The target is an HTH iclR-type domain-containing protein from Oceanibaculum pacificum.

Target sequence: MVFHRAMSNALIPTLRAILTDLATERRTIPYLELALAAGMTPPHTIHRLTEALEQMIREDHAANRPLLAALATRKAGDMPGRGFFLLLAELGRYDGSPDGADAARHHAALLHEAFDHWGKP

Starting minibinder sequence: MRRRRREFELGPTERMLRRILDEVLFYYLQNSENRRRRRRVSADEIRRLIRRYFRRDLPEKGISDAVIDRFLDDL

Predicted starting complex, target first:
Amino acid sequence: MVFHRAMSNALIPTLRAILTDLATERRTIPYLELALAAGMTPPHTIHRLTEALEQMIREDHAANRPLLAALATRKAGDMPGRGFFLLLAELGRYDGSPDGADAARHHAALLHEAFDHWGKP
Amino acid sequence: MRRRRREFELGPTERMLRRILDEVLFYYLQNSENRRRRRRVSADEIRRLIRRYFRRDLPEKGISDAVIDRFLDDL
Repeated sequence: MVFHRAMSNALIPTLRAILTDLATERRTIPYLELALAAGMTPPHTIHRLTEALEQMIREDHAANRPLLAALATRKAGDMPGRGFFLLLAELGRYDGSPDGADAARHHAALLHEAFDHWGKP
Repeated sequence: MRRRRREFELGPTERMLRRILDEVLFYYLQNSENRRRRRRVSADEIRRLIRRYFRRDLPEKGISDAVIDRFLDDL
């Protein structure tokens, strides 16, 4: 049975490995750099990256784990895109504006948790 | 992270920019395969190639530098 093998066998495990290594260094990574590091190729590169990151958030949330996808950010400002915060609002994990100071403060807390959990040697 | 309620709510400009990004990626990855040592080219070079593409074709595309900058800043 191979219905979902391509999605689960390829992209998400690769993204988790990359972001876990970055967590050990307590570093973030912009979306385009992440796509390249994951070896992604067209078509629909950004869409596929976004879908994978959202699925990872749902997986970590359901498992009560820190959100590894919090390490992926916009190039400018070192913060996730608005979609990250909109998904967190859907999940009941964030109640503020999807940009601005409250979003930055919430993201910093999520990063600290993710670094501490995923970055264990 | 980019989330949308429905795909048709992405504006035509955003869809065009994403298509151009894929075209630049395809060209660059194909070139890297031919040269091997360039397989892991930097994202900043991709961003510069996208800007150069639009500067050469700006009247045809009708997209301002500010719109392109915001798109690249989001990635």

All structures and outcomes here are predictions, untested by experiment.

What do the binder replacements R3D, E7R and R19Q do? Arg3 forms salt bridges with the target's Glu54 and Glu90, Glu7 grazes its His47, and Arg19 has no lasting contact. Computed binding holds level, and the starting design remains the incumbent, the base for further variants. None of the new residues engages the target, suggesting that those salt bridges are dispensable.

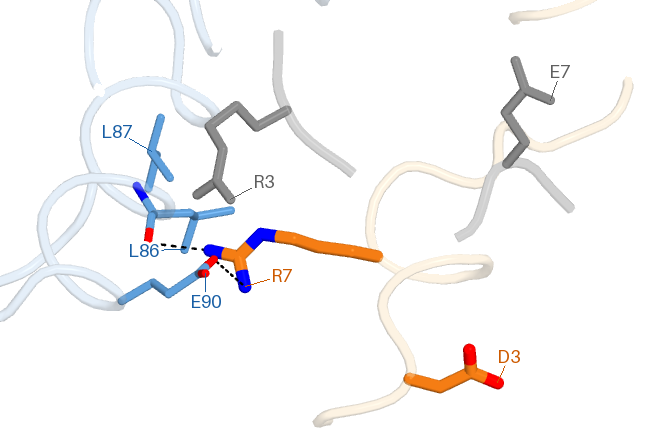
R3D and E7R near target Leu86, Leu87 and Glu90, with the old binder overlaid on the new pose (old side chains gray, new orange, target blue). Here and below, any dashes link polar atoms that lie close in one sampled model; the text goes by what most predictions agree on, which may be fewer bonds.

How about V41L, L72D and D73N? Val41 brushes target Leu36, Leu72 brushes target Lys75, and Asp73 makes backbone hydrogen bonds with target Lys75 and Ala76. Computed binding goes down. Asn73 keeps those bonds, while Asp72 gains a salt bridge to Lys75 and binder Asp44 loses its own, so the added charge may merely swap partners.

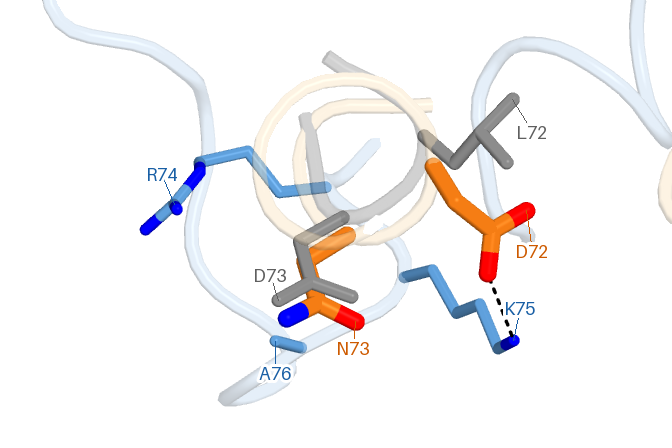
D73N and L72D beside target Arg74, Lys75 and Ala76.

What if D73N comes with L75A? The binder's terminal Leu75 rests against target Ile46 and bonds backbone to backbone with target Tyr31 and Leu32. This pair lowers computed binding. The backbone bonds survive, but neither Ala75 nor binder Leu21 packs against target Ile46. Lost hydrophobic cover is a plausible cause, though D73N could contribute.

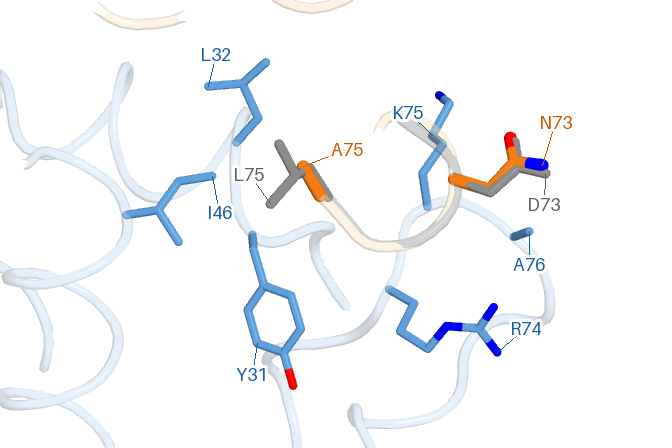
L75A and D73N with target Tyr31, Leu32, Ile46 and Arg74 through Ala76.

How do E7A and R47A fare? Glu7 is peripheral, whereas Arg47 lies against target Leu32 and Lys75 and pairs with target Glu33. Computed binding drops. Ala47 only skims Lys75, and the binder shifts, lifting its Ala43 off Leu32. Fresh contacts elsewhere apparently cannot replace arginine's reach and charge.

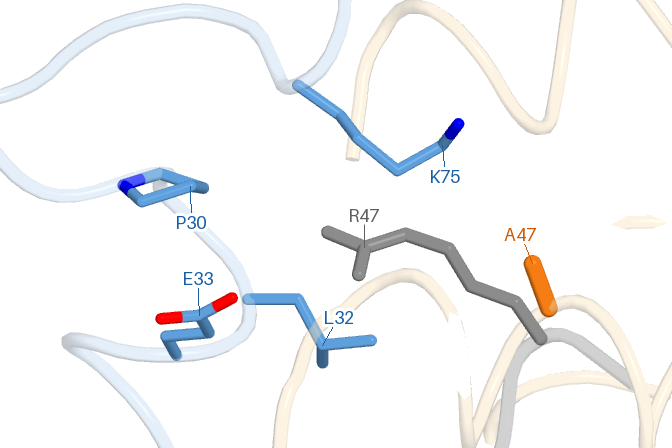
R47A among target Pro30, Leu32, Glu33 and Lys75.

What happens with E7K, I46K and D74N? Besides Glu7's glancing contact, binder Ile46 meets target Leu32, and Asp74 forms a salt bridge with target Arg74. Computed binding falls steeply, and no reliable pose emerges. Putting lysine against a hydrophobic leucine may be costly, but its effect is not isolated.

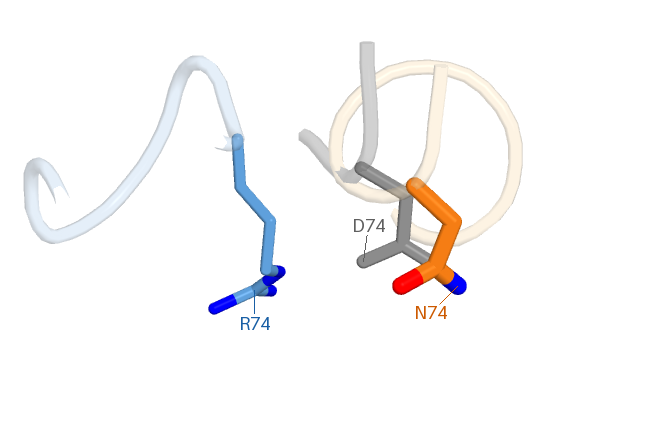
D74N beside target Arg74, with the variant overlaid on the earlier pose.

And I46A, D74V and L75K? The original residues touch the target's Leu32, Arg74 and Ile46, respectively. Again computed binding goes far down, leaving the binder's placement uncertain. Shrinking one hydrophobic side chain, charging another and removing an acid probably strips away too much at once.

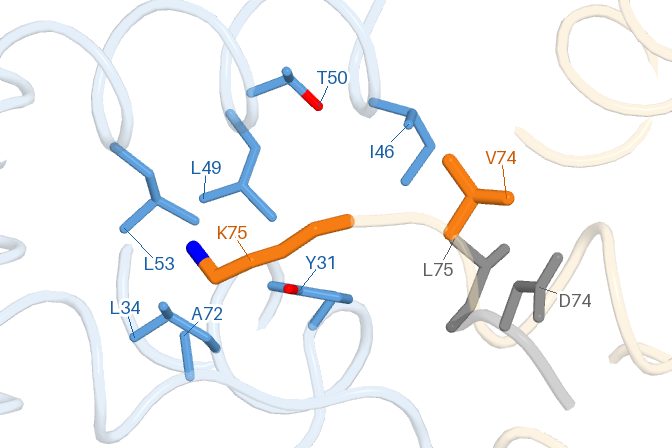
L75K and D74V overlaid on the earlier pose, near target residues including Tyr31, Leu34, Ile46 and Leu49.

What comes of D22E with D73A? Asp22, in the binder's first helix, nestles against target Pro42 and Pro43 and hydrogen-bonds to target His44 and Thr45, while Asp73 leans on target Ala76. Computed binding declines. Glu22 retains the hydrogen bonds but leaves the prolines, and Ala73 keeps only its backbone bonds. The shorter acid may fit this target loop better, although either replacement could be responsible.

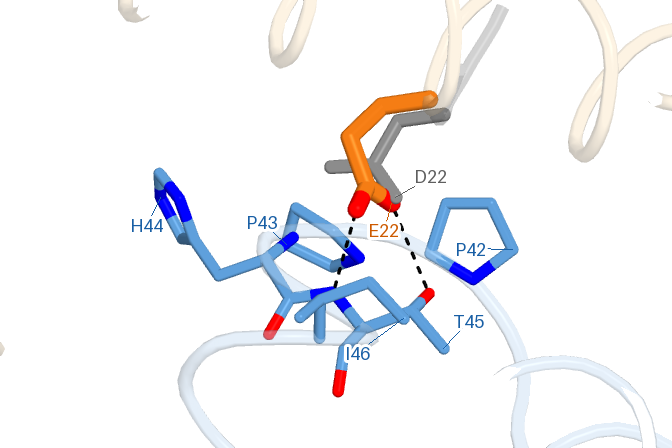
D22E against target Pro42 through Ile46.

Where do L21G, L29I and R47I lead? Leu21 touches target Ile46, Leu29 touches target Thr41, and Arg47 reaches target Leu32, Glu33 and Lys75. The result is a large fall in computed binding, with no trustworthy pose. Glycine may loosen the first helix while removing packing, and isoleucine cannot supply a salt bridge.

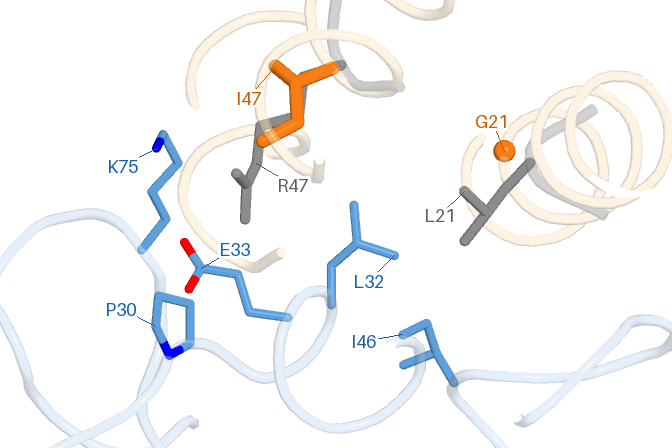
R47I and L21G with target Pro30, Leu32, Glu33, Ile46 and Lys75.

What about R3K, E7Q and D73T? These alter the residues touching target Glu54 and Glu90, His47, and Lys75 and Ala76. Computed binding is essentially unchanged, so the starting design stays. Lys3 and Gln7 find no steady partner, while Thr73 keeps the backbone bonds, which seem to need no particular side chain.

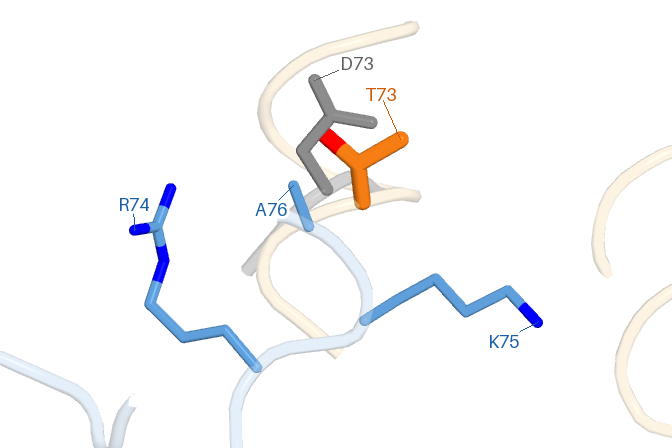
D73T beside target Arg74, Lys75 and Ala76.

How does the binder respond to S32P and D74S? Ser32, in the second helix, has no regular target contact, and Asp74 pairs with target Arg74. Computed binding goes up, making this variant the incumbent. Pro32 stays off the target, and Ser74 only brushes it. The binder shifts, however: its Leu29 leaves target Thr41, its Leu29 and Ile46 meet target Leu36, and its Arg39 reaches target Ala37. That packing may outweigh the lost salt bridge, though neither replacement can be credited alone.

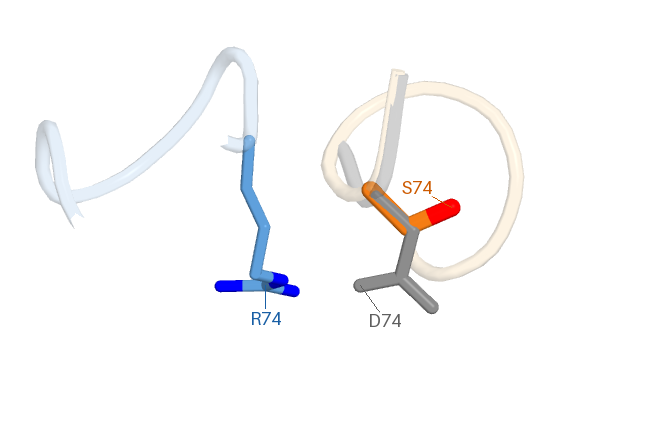
D74S beside target Arg74.

What do R39A and E45D do to this new incumbent? Both sit in the third helix, where Arg39 lies against target Glu33 and Ala37 and Glu45 has no target partner. Down goes computed binding. Neither new residue holds a contact, and binder Leu29 loses target Leu36, so thinner packing may be the cause.

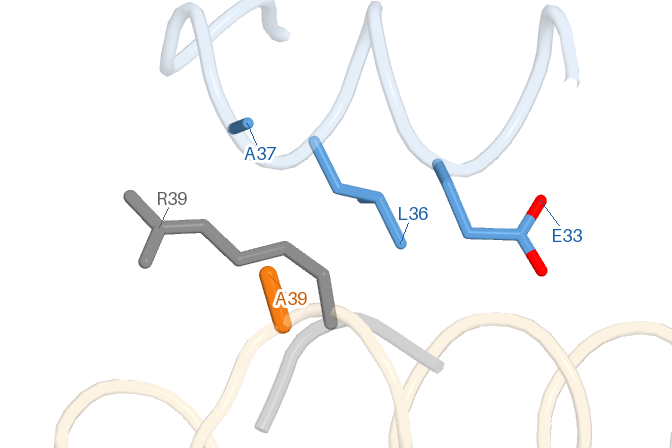
R39A facing target Glu33, Leu36 and Ala37.

How do R35F, S42V and L75I compare? Arg35 makes no steady contact, Ser42 skims target Leu36, and Leu75 covers target Ile46. Computed binding plunges, and the binder cannot be placed reliably. Isoleucine branches closer to the backbone and might fit Leu75's site poorly, but there are no contacts to confirm this.

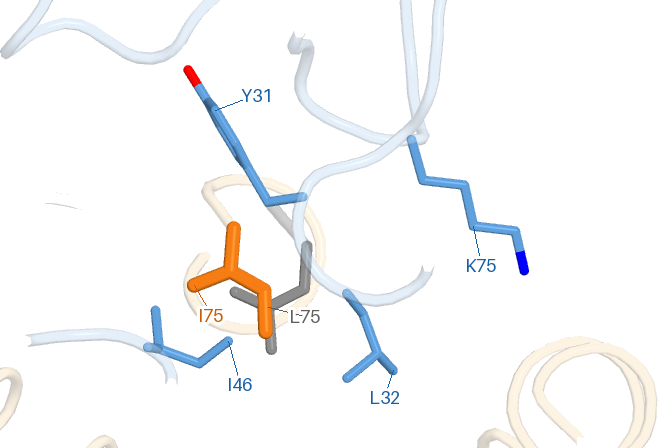
L75I with target Tyr31, Leu32, Ile46 and Lys75.

What follows from R18K and I46A? Arg18 rests on target Ile46, while the binder's own Ile46 spans target Leu32 and Leu36. Computed binding goes down sharply. Lys18 and Ala46 manage only faint contacts, and binder Leu25 and Leu29 lose target Thr45 and Leu36, respectively. The smaller side chains probably leave both patches underpacked.

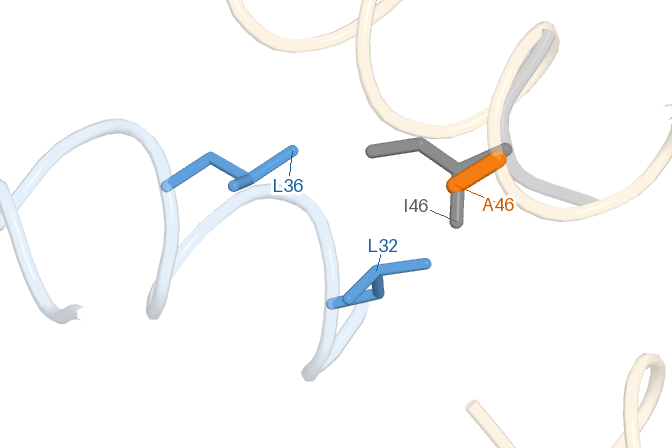
I46A opposite target Leu32 and Leu36.

What is the effect of R47Q and D73F? Arg47 contacts target Leu32, Glu33 and Lys75, and Asp73 bonds to the target backbone at Lys75 and Ala76. This variant sends computed binding far down. Phe73 preserves those bonds, but Gln47 merely grazes Lys75, and a shifted pose takes binder Leu29 and Ile46 off target Leu36. Together with the earlier replacements there, this suggests Arg47 helps seat the third helix.

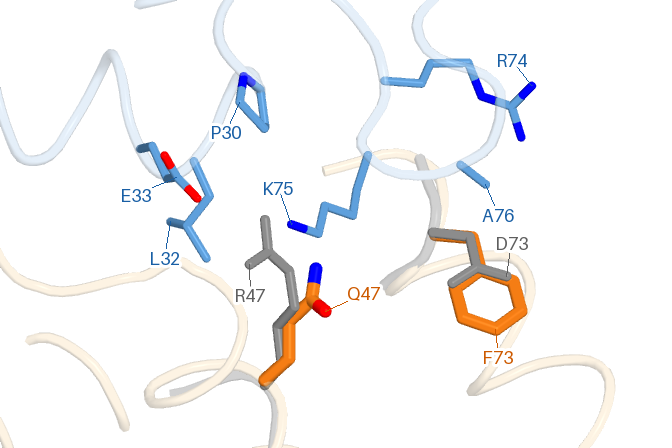
D73F and R47Q with target Pro30, Leu32, Glu33 and Arg74 through Ala76.

What if R39A is combined with E7G and R37K? Of the old residues, only Arg39 steadily touches the target, at Glu33 and Ala37. Computed binding rises, and this variant becomes the incumbent. Ala39 now fits against target Glu33, Leu36 and Ala37, although binder Leu29 again loses Leu36, and Gly7 and Lys37 make no lasting contact. Alanine may allow a close approach, but its earlier showing suggests that the accompanying replacements matter in ways the contacts do not explain.

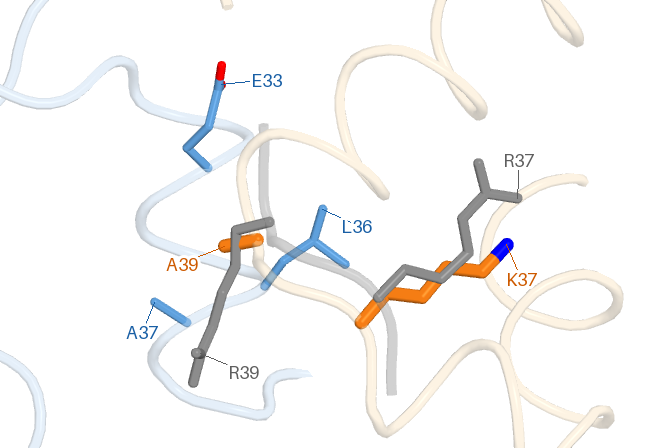
R39A and R37K near target Glu33, Leu36 and Ala37.

How do R2E and D44E play out? Arg2 has no target partner, and Asp44 sits near the like-charged target Glu33. Computed binding stays about level, so the incumbent is kept. Glu44 gains a salt bridge to target Lys75 while binder Arg47 loses its bridge to Glu33, perhaps an even trade.

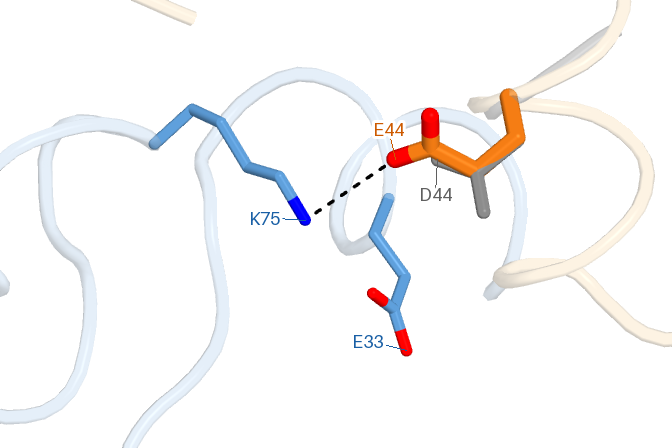
D44E with target Glu33 and Lys75.

What do R18Y, S42Q and L72I bring? Arg18 lies on target Ile46, while Ser42 and Leu72 lightly touch target Leu36 and Lys75, respectively. There is little change in computed binding, and the incumbent stands. Tyr18 still covers Ile46, and Gln42 and binder Leu29 meet Leu36, but losses elsewhere, including binder Arg47's salt bridge, may offset the gains.

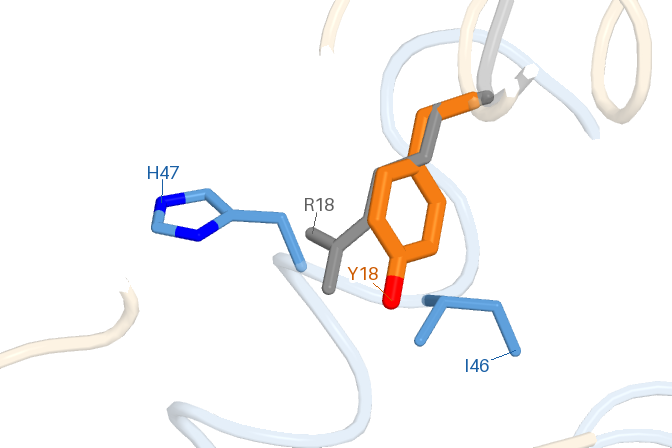
R18Y beside target Ile46 and His47.

The best design overall carries E7G, S32P, R37K, R39A and D74S: MRRRRRGFELGPTERMLRRILDEVLFYYLQNPENRRKRARVSADEIRRLIRRYFRRDLPEKGISDAVIDRFLDSL

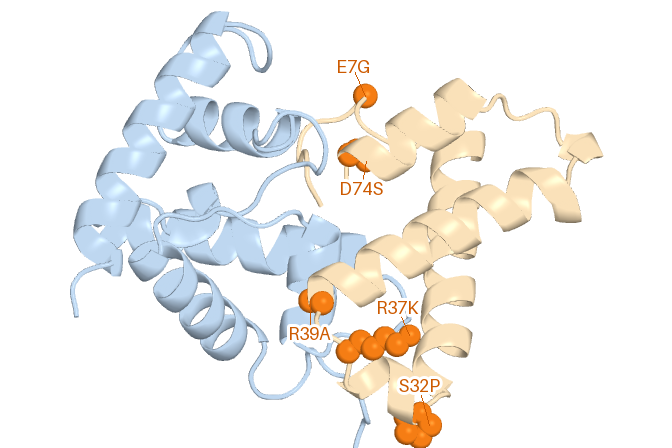
The final complex, with the target pale blue, the binder pale orange and side chains that differ from the start as orange spheres.

The predictions favor a binder that covers two hydrophobic patches. Target Ile46 takes binder Leu21, Leu75 and a large side chain at position 18, either arginine or tyrosine. The target helix bearing Leu32 and Leu36 takes binder Ile46 and Arg47, with small Ala43 and, in a suitable background, Ala39. Binder Asp22 and Leu25 fit the target stretch from Pro42 to Thr45, while binder positions 73 and 75 supply backbone hydrogen bonds.

Salt bridges from binder positions 3 and 74 look expendable. The models disfavor variants that shrink or charge binder Ile46, replace Leu75 or Arg47, remove Leu21's side chain or lengthen Asp22. Because every variant combines replacements, each of these preferences remains an inference.